An aspartate on one helix of a Fusobacterium tetratricopeptide repeat family protein marks the site considered here, an acidic patch beside a group of hydrophobic side chains. The binder was an antibody Fv. All structures and binding changes came from computer prediction, and none was measured in the laboratory.

Target sequence: MILFKEKYRKKPLKYDISYATNIILLKGQKLKREGKYEEAQKIYDFILDYDGASGILYIAMAKNLACNMEYDNAIFLFQLANQACLDENRIQDENCLYHIQQLTNRESMGKENFLRYMKSIAGNPNYKFPY

Starting Fv: VH: EVQLVESGGGLIQPGGSLRLSCAASGLPFRFFWMSWVRQAPGKGLEWVSVIKTRGITNYADSVKGRFTISRDNSKNTLYLQMNSLRAEDTAVYYCARSRRRFNSWGQGTLVTVSS VL: DIQMTQSPSSLSASVGDRVTITCQASQDIRKRLNWYQQKPGKAPKLLIYDASKLQTGVPSRFSGSGSGTDFTFTISSLQPEDIATYYCQQYLEVPWTFGQGTRLEIK

Predicted starting complex, target first:
């Protein structure tokens, strides 16, 4: 089976701003891992406002929103990410659809299972629900 | 289901002021660029202004200095303050979700500038 | 500013015809072009984005192509409900500009 993800995951973004955007995106993801969700979103807003929208950015934003308990907004952005990845010829449907399924079914999956999922998308084994 | 509902249009005399509102629902409003697009009777579409997620704004030259776009993310509402109105500002004003495309539009509100 | 010029300004065709509308940008806009349909008394509706991508829920008889400065919008088999004005729009840079519109009528 030939995996399309290897082909598309190694492709740089098409525009010059994409290289700087990737560096700035990593800073936003680091802030998310540190639980600094508002600061991470400021990074993502900067990218969005300078025409840097992409499937990868929408995924990063959606994960950040979910970590800050904005689950319905995260689902919306995962839906946008799914369409953007298709438009970019990237095979990430199962990742976005998986996240949409997990967030949609969060109340039925049980607290321990949902926390495990949330630690995974936070990239932080010490993640705790913000209460 | 994304909904955008404009209000505040009406008849105003030249030199007057008017404030348009656009109530948004069904989307995470604060993460989207929002625009006003207008259409004079019998004419084509003209982009008027955009406000970005960080509050950065742009305006068409025809309205720069007279119109101010703003947003209140806590109320999911977009605004257009229109000052020093002229007859050529007569149009239906649409709010639209705008980034790479206008994929959600309101039904518009009519502004008529006439003596 | 980027001027967008549509051709033709108006068009009359029969049900079942293939309809083609063109849009020319005054400078290279890559594929940053969208197509909208506007029926009388209604808000515009996005049909095609990024020159060739079909918006969700739009019938497959609508298509778009092109890159750079020359773009084409096609209805493969005209239907009575396609009576509308069609606009192209560039989003490469502000001010975002629309073509002047193409009014489509059914014979």
């Amino acid at each position: 089976m030939i995996l399309f993800k290897e082909k598309y995951r190694k492709k740089p973004l098409k525009y010059d701003i994409s290289y700087a955007t990737n560096i700035i995106l990593l800073k936003g993801q680091k802030l998310k891992r540190e639980g600094k969700y508002e600061e991470a979103q400021k990074i993502y807003d900067f990218i969005l406002d300078y025409d840097g929208a992409s499937g990868i950015l929408y995924i990063a934003m959606a994960k950040n929103l979910a970590c800050n308990m904005e689950y319905d907004n995260a689902i919306f952005l995962f839906q946008l990410a799914n369409q953007a990845c298709l438009d970019e010829n990237r095979i990430q449907d199962e990742n976005c659809l998986y996240h949409i399924q997990q967030l949609t079914n969060r109340e039925s999956m049980g607290k321990e299972n949902f926390l495990r999922y949330m630690k995974s998308i936070a990239g932080n084994p010490n993640y705790k629900f913000p209460y | 289901e994304v909904q955008l509902v404009e209000s505040g249009g009406g008849l105003i005399q030249p030199g007057g002021s008017l404030r348009l509102s656009c109530a948004a629902s069904g989307l995470p409003f604060r993460f989207f660029w929002m625009s006003w697009v207008r259409q004079a009777p019998g004419k084509g579409l003209e982009w008027v202004s955009v406000i970005k997620t960080r509050g950065i704004t742009n305006y068409a030259d025809s309205v720069k200095g007279r119109f101010t776009i703003s947003r209140d993310n806590s109320k999911n509402t977009l605004y257009l303050q229109m000052n020093s109105l002229r007859a050529e500002d007569t149009a239906v004003y649409y709010c639209a979700r705008s980034r790479r495309r206008f994929n959600s539009w309101g039904q518009g509100t009519l502004v008529t500038v006439s003596s | 500013d980027i001027q967008m010029t549509q051709s033709p300004s108006s068009l009359s065709a029969s049900v079942g015809d293939r309809v083609t509308i063109t849009c020319q940008a005054s400078q290279d806009i890559r594929k940053r072009l969208n197509w909208y349909q506007q029926k009388p008394g209604k808000a515009p509706k996005l049909l095609i984005y990024d020159a060739s991508k079909l918006q969700t829920g739009v019938p497959s008889r609508f298509s778009g192509s092109g890159s750079g400065t020359d773009f084409t919008f096609t209805i493969s088999s005209l239907q009575p409900e396609d009576i509308a004005t069609y606009y192209c729009q560039q989003y490469l840079e502000v001010p975002w500009t629309f073509g002047q519109g193409t009014r489509l009528e059914i014979k």

Numbering is sequential along each chain. Antibody residues carry the label VH or VL, and unlabelled residues belong to the target.

In the starting model, that aspartate, D49, was surrounded by VH W33, VH K52, VH T53 and VH R54. VH F31 lay against Q41, M61 and L65, VH P28 and VH F32 touched F76, and VH R30 formed a salt bridge with E70.

## Step 1: VH 26, 52 and 53

Introduced into the starting design, VH G26D + K52M + T53V produced a large gain in predicted binding. In CDR-H2, VH V53 gave up the threonine's side-chain hydrogen bond to D49, kept the backbone one and added packing against L48. VH M52 rested on D49 as the lysine had, and VH D26, like the glycine, only grazed F76. The pose shifted, with VH R54 gaining a salt bridge to D49 and VH F31 reaching L77. A nonpolar valine plausibly suited L48, although no mutation could be credited alone. This variant became the current lead.

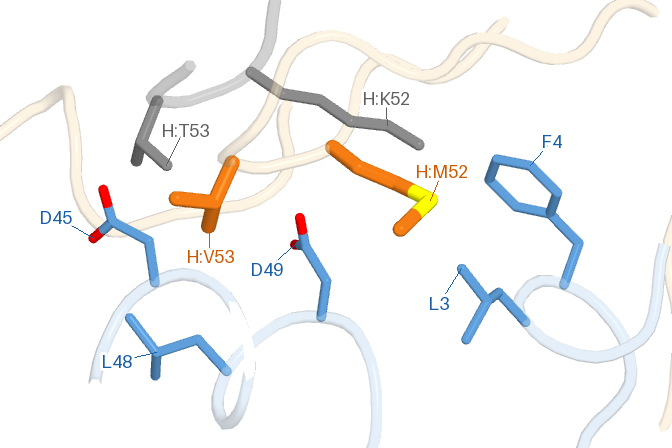
VH T53V and K52M near D45, L48 and D49, with old side chains gray, new ones orange and target residues blue. Throughout, dashed lines are the polar contacts of just the one model drawn; a bond that most other predictions lack is treated as absent in the text.

## Step 2: VH 97, VL 91 and 93

Under VH R97Q + VL Y91N + VL E93K, predicted affinity held steady. VH R97 had merely brushed F76, the two CDR-L3 residues had no lasting contact, and none of the replacements engaged the target. The current lead was retained.

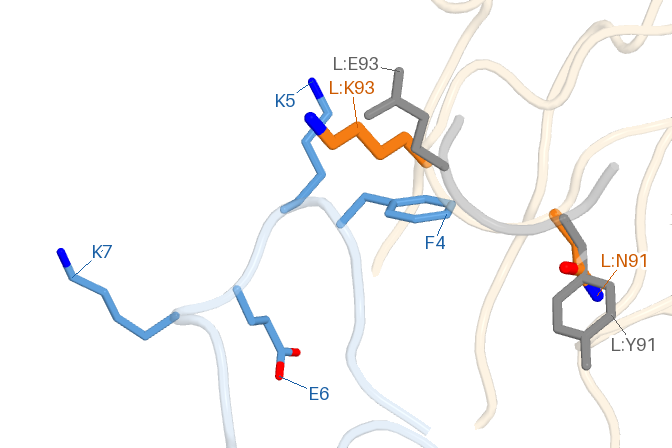
VL E93K and Y91N beside F4, K5, E6 and K7.

## Step 3: VH 32 and 54

The computed outcome for VH F32M + R54K, compared with the current lead, was a large loss. No reliable pose emerged, so only the old contacts could be examined. VH F32 had packed on F76 and L80, while VH R54 had lain across D45 and F46 and paired with D49. Lysine keeps the charge but lacks arginine's flat, multiply hydrogen-bonding guanidinium group. Either mutation could have been responsible.

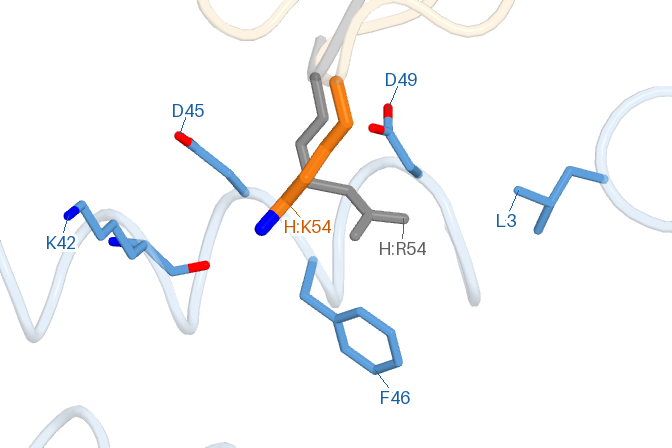
VH R54K, laid onto the lead's pose, with D45, F46 and D49.

## Step 4: VH 54 and 99, VL 32

In simulations of the complex, the VH R54H + VH R99E + VL R32Y variant was predicted to bind far less favorably than the current lead. Its placement was uncertain. Histidine is shorter than VH R54 and mostly neutral, and glutamate cannot donate the hydrogen bonds that VH R99 made to the backbone of L48 and D49. VL R32 had no steady contact. Removing positive charge opposite an acidic surface was a likely cause.

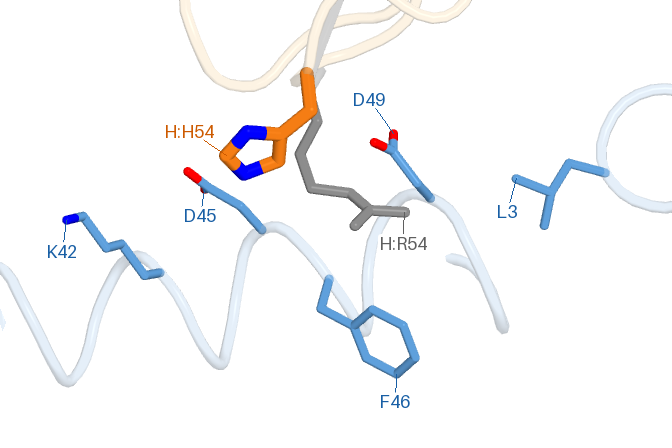
VH R54H, laid onto the lead's pose, near D45, F46 and D49.

## Step 5: VH 31 and 56

The VH F31N + I56T variant's predicted affinity decreased sharply. The model could not settle on a binding mode. VH I56 had not engaged the target, whereas VH F31 had nestled among Q41, L48, M61, L65 and L77. A small, polar asparagine would probably leave this largely hydrophobic pocket unfilled.

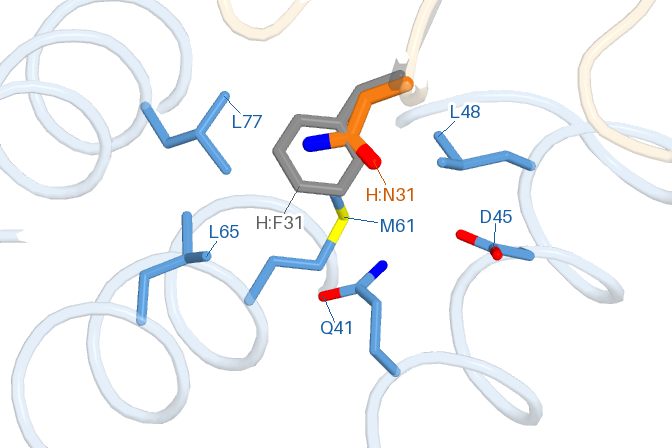
VH F31N, laid onto the lead's pose, among Q41, L48, M61, L65 and L77.

## Step 6: VH 54 and VL 30

Introduced into the current lead, VH R54P + VL R30Y produced a large loss in modelled binding. Again no dependable pose resulted. VL R30 had been out of contact, which pointed to VH 54. Proline offers neither a charge nor a backbone NH, so it could have cost both the salt bridge and the backbone hydrogen bond to D49.

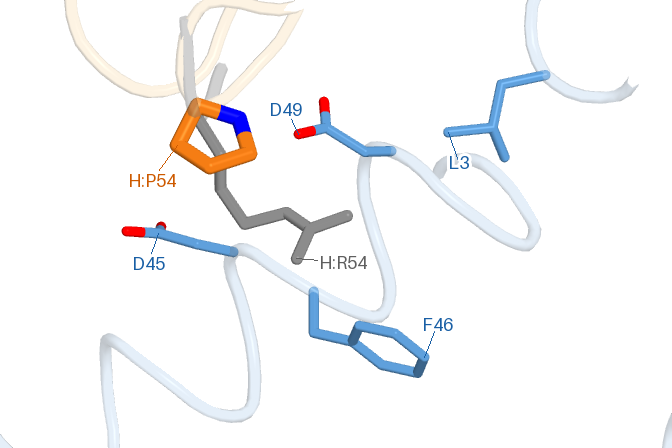
VH R54P, laid onto the lead's pose, beside D45, F46 and D49.

## Step 7: VH 54 and VL 91

Under VH R54K + VL Y91F, predicted affinity fell steeply. The complex could not be placed with confidence. VL Y91 had no steady contact and had tolerated asparagine in step 2, leaving the lysine as the likelier cause. Positive charge alone seemed insufficient at VH 54.

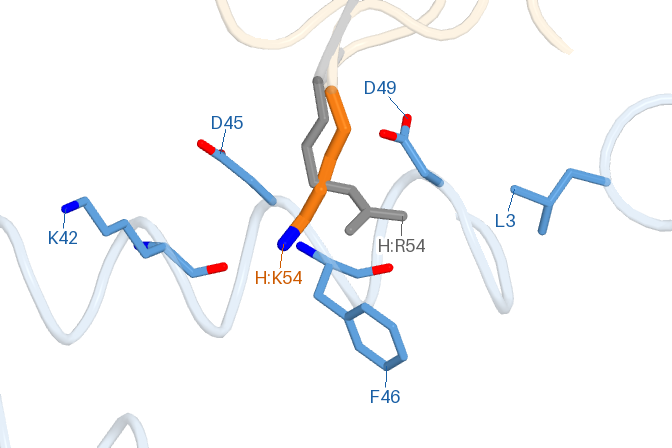
VH R54K, laid onto the lead's pose, facing D45, F46 and D49.

## Step 8: VH 31 and 33, VL 56

The computed outcome for VH F31V + VH W33Y + VL T56L was a large loss against the current lead. No convincing pose was found. Valine is hydrophobic but probably too short for the VH F31 pocket, and tyrosine might not reproduce the hydrogen bond from VH W33 to D49. VL T56 had only skimmed Q83. The effects could not be separated.

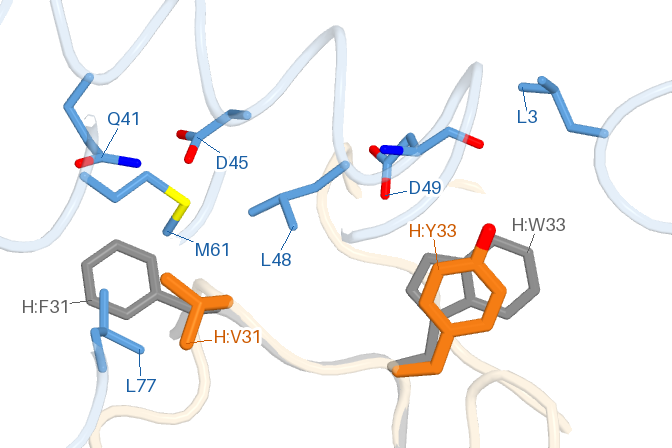
VH F31V and W33Y, laid onto the lead's pose, with L48, D49, M61 and L77.

## Step 9: VH 28 and VL 30

In simulations, the VH P28I + VL R30S variant was predicted to bind more favorably than the current lead. In CDR-H1, the proline had packed on N73 and F76, whereas isoleucine covered F76, L77 and L80, a plausible match for that nonpolar helix face. VL 30 touched nothing steadily before or after. Elsewhere, VH R99 formed a salt bridge with E6 and VL E93 one with K5, while VH F32 left F76. Both mutations were carried forward in the new lead.

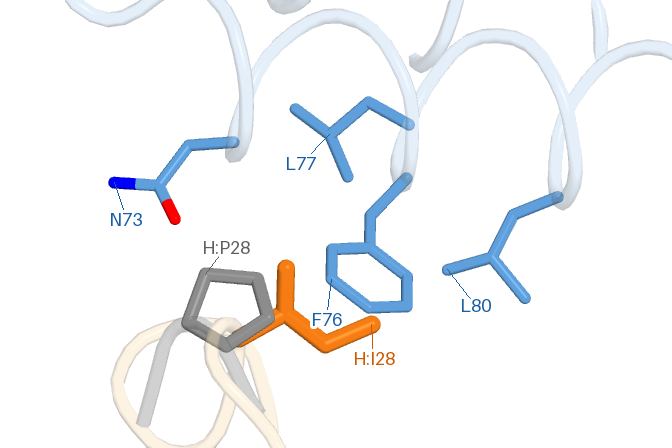
VH P28I against N73, F76, L77 and L80.

## Step 10: VL 91 and 93

The VL Y91F + E93Y variant's predicted affinity decreased. In the current lead, unlike that of step 2, these positions met the target's N-terminal segment: VL Y91 packed on E6 and VL E93 paired with K5. Neither replacement kept its contact, and VH W33, VH V50 and VH M52 came away from F4. Release of this segment may have explained the loss.

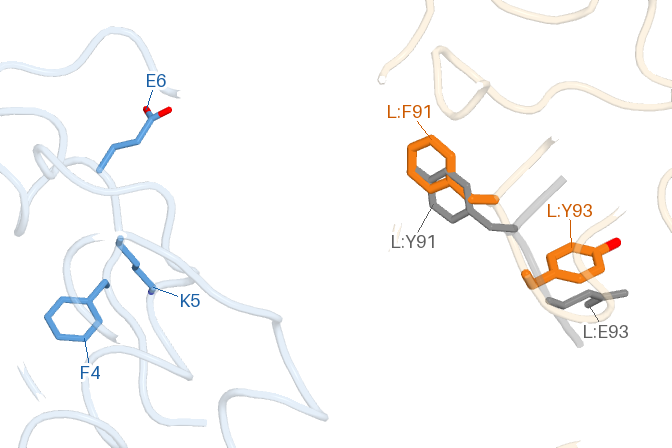
VL E93Y and Y91F near F4, K5 and E6.

## Step 11: VH 33, VL 30 and 92

Introduced into the current lead, VH W33H + VL S30Q + VL L92W produced a large loss in predicted binding. The pose became unreliable. VH W33 had packed on F4 and D49 and hydrogen-bonded to the latter, a span the smaller histidine might not cover. VL L92 had bonded to E6 backbone to backbone and touched K7, so a bulky tryptophan there could also have interfered. VL S30 had been free of contacts.

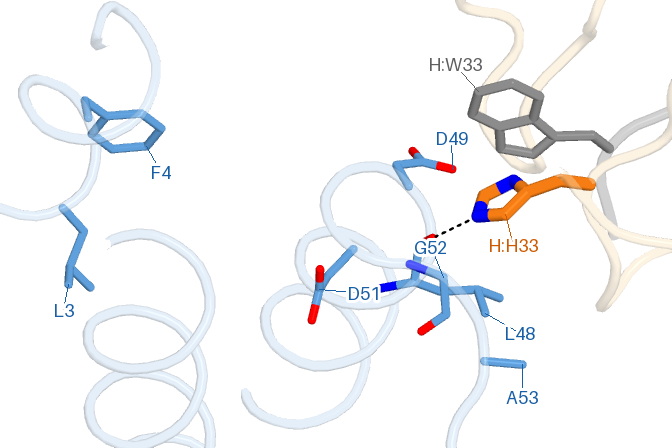
VH W33H with F4, L48, D49 and D51.

## Step 12: VH 26 and VL 32

Under VH D26G + VL R32D, predicted affinity went up. The restored VH G26 grazed F76, where the aspartate had no steady contact. VL R32 had packed on E6 and hydrogen-bonded to its backbone, while VL D32 made no lasting contact. These contacts did not explain the gain. The variant became the current lead, which also suggested that VH D26 had been dispensable in step 1.

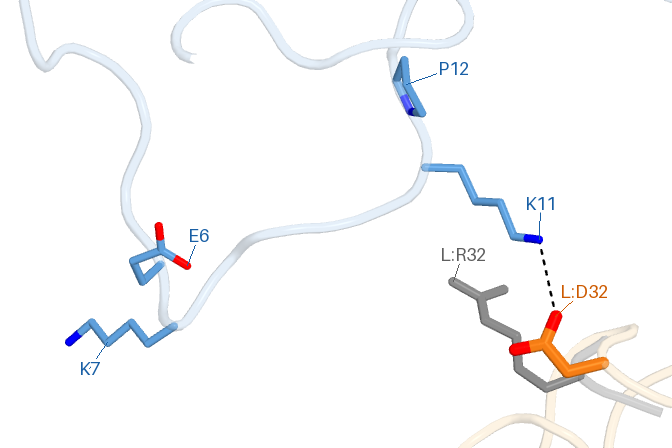
VL R32D near E6, K7, K11 and P12.

## Step 13: VH 54 and 99

The modelled outcome for VH R54Y + R99S, relative to the current lead, was a large loss. The binding mode was left unresolved. Tyrosine cannot form the salt bridge that VH R54 made with D49, and serine was probably too short to replace VH R99 at the backbone of L48 and D49.

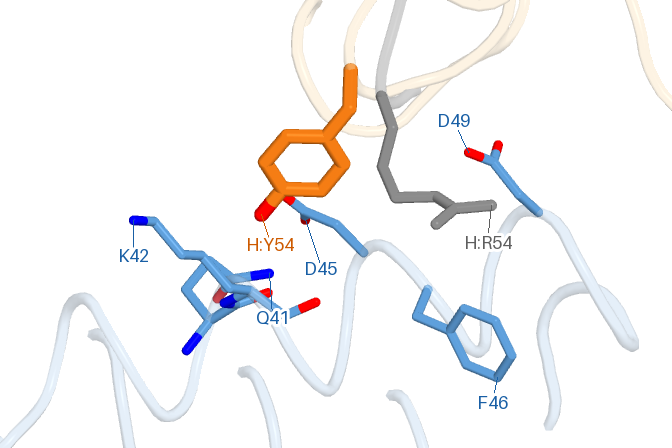
VH R54Y, laid onto the lead's pose, alongside D45, F46 and D49.

## Step 14: VH 28, 53 and 58

In simulations, the VH I28P + V53T + N58A variant was predicted to bind far less favorably than the current lead. VH P28 no longer reached L77. VH T53 regained its side-chain hydrogen bond to D49 but lost the valine's packing, and VH A58 picked up a contact with F4. The salt bridge from VH R54 to D49 also disappeared, as did the contact of VH F31 with L48. Undoing two earlier mutations together supported their value without ranking them.

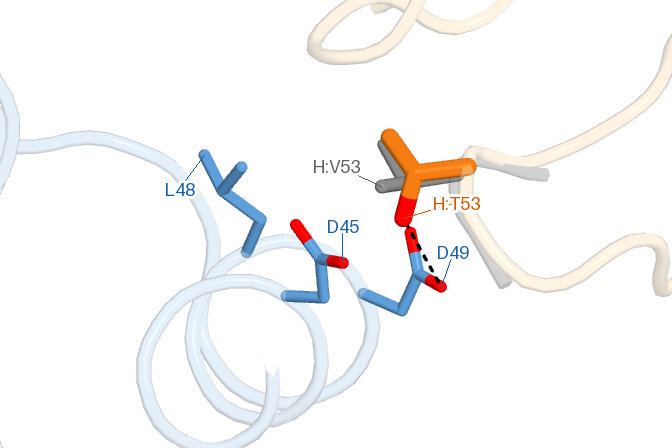
VH V53T beside D45, L48 and D49.

## Step 15: VH 29 and 100

The VH F29I + R100K variant's predicted affinity was maintained. VH 29 stayed out of contact, and VH K100 lost the arginine's hydrogen bond to the D51 backbone. The pose shifted, moving VH F31 from Q41 and L48 toward N73 and F76. The D51 bond appeared expendable, though new packing may have compensated. The current lead was kept.

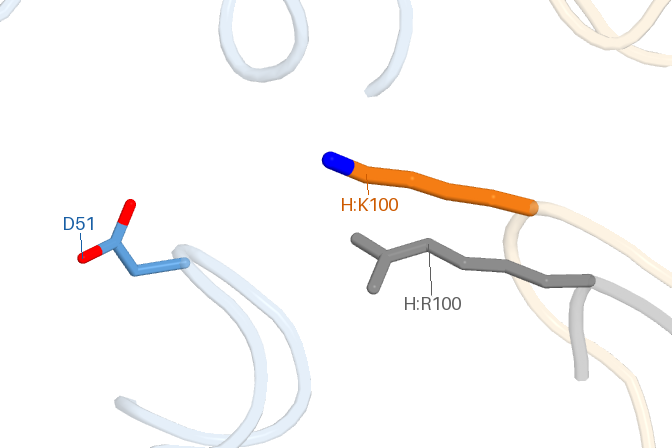
VH R100K next to D51.

## Step 16: VH 99 and 100

Introduced into the current lead, VH R99Y + R100K produced a loss in computed binding. The pose moved, and in CDR-H3, VH Y99 packed on G52 in place of the arginine's hydrogen bonds to the L48 and D49 backbone. VH K100 scarcely reached D51. Since that lysine had been tolerated in step 15, the tyrosine was the likelier cause.

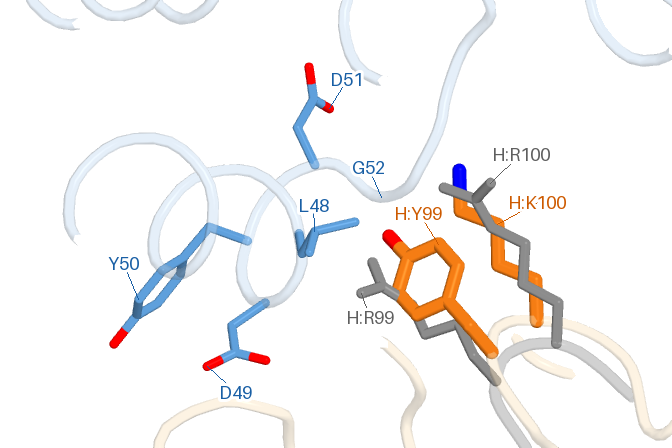
VH R99Y and R100K with L48, D49, D51 and G52.

## Step 17: VH 99 and VL 96

Under VH R99Y + VL W96R, predicted affinity went down. VL 96 had no steady contact in either form. In a shifted pose, VH Y99 packed on G52 and hydrogen-bonded to the backbone of D51 and G52, but apparently did not make up for the lost bonds to L48 and D49. Arginine may have been better suited to those carbonyls near the helix end.

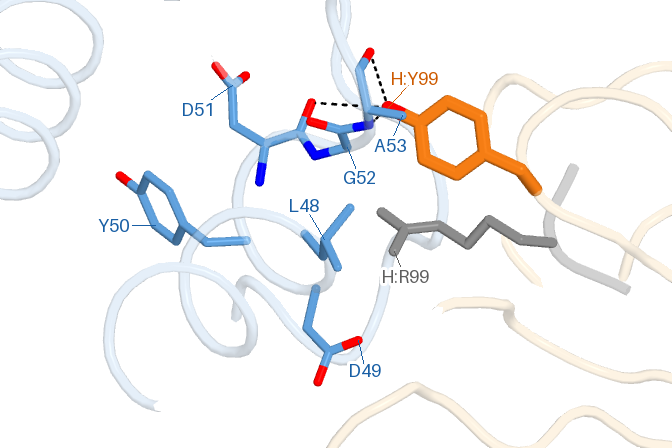
VH R99Y near L48, D49, D51 and G52.

## The resulting design

The step 12 variant was the best overall, with a confidently modelled interface and far better predicted binding than the start. It carried VH P28I + K52M + T53V and VL R30S + R32D.

Final Fv: VH: EVQLVESGGGLIQPGGSLRLSCAASGLIFRFFWMSWVRQAPGKGLEWVSVIMVRGITNYADSVKGRFTISRDNSKNTLYLQMNSLRAEDTAVYYCARSRRRFNSWGQGTLVTVSS VL: DIQMTQSPSSLSASVGDRVTITCQASQDISKDLNWYQQKPGKAPKLLIYDASKLQTGVPSRFSGSGSGTDFTFTISSLQPEDIATYYCQQYLEVPWTFGQGTRLEIK

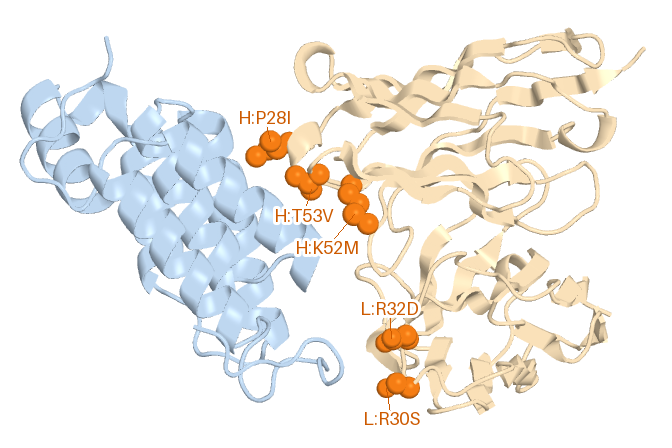
The whole final complex, with the target pale blue, the Fv pale orange and side chains that differ from the start as orange spheres.

## What the target wants

Because mutations always came in groups, preferences at single positions remained inferences. Around D49, the predictions favored arginine at VH 54 for the salt bridge, tryptophan at VH 33 for a hydrogen bond, and arginine at VH 99 for the backbone of L48 and D49. Nonpolar side chains completed the site: valine at VH 53 against L48, with methionine beside it at VH 52, phenylalanine at VH 31 among L48, M61, L65 and L77, and isoleucine at VH 28 on F76 and L77. VH R30 paired with E70 but was never varied, while VH 100 appeared more forgiving.

The predictions argued against replacing VH R54, even with lysine, against smaller side chains at VH 31 or VH 33, and against giving up the arginine at VH 99.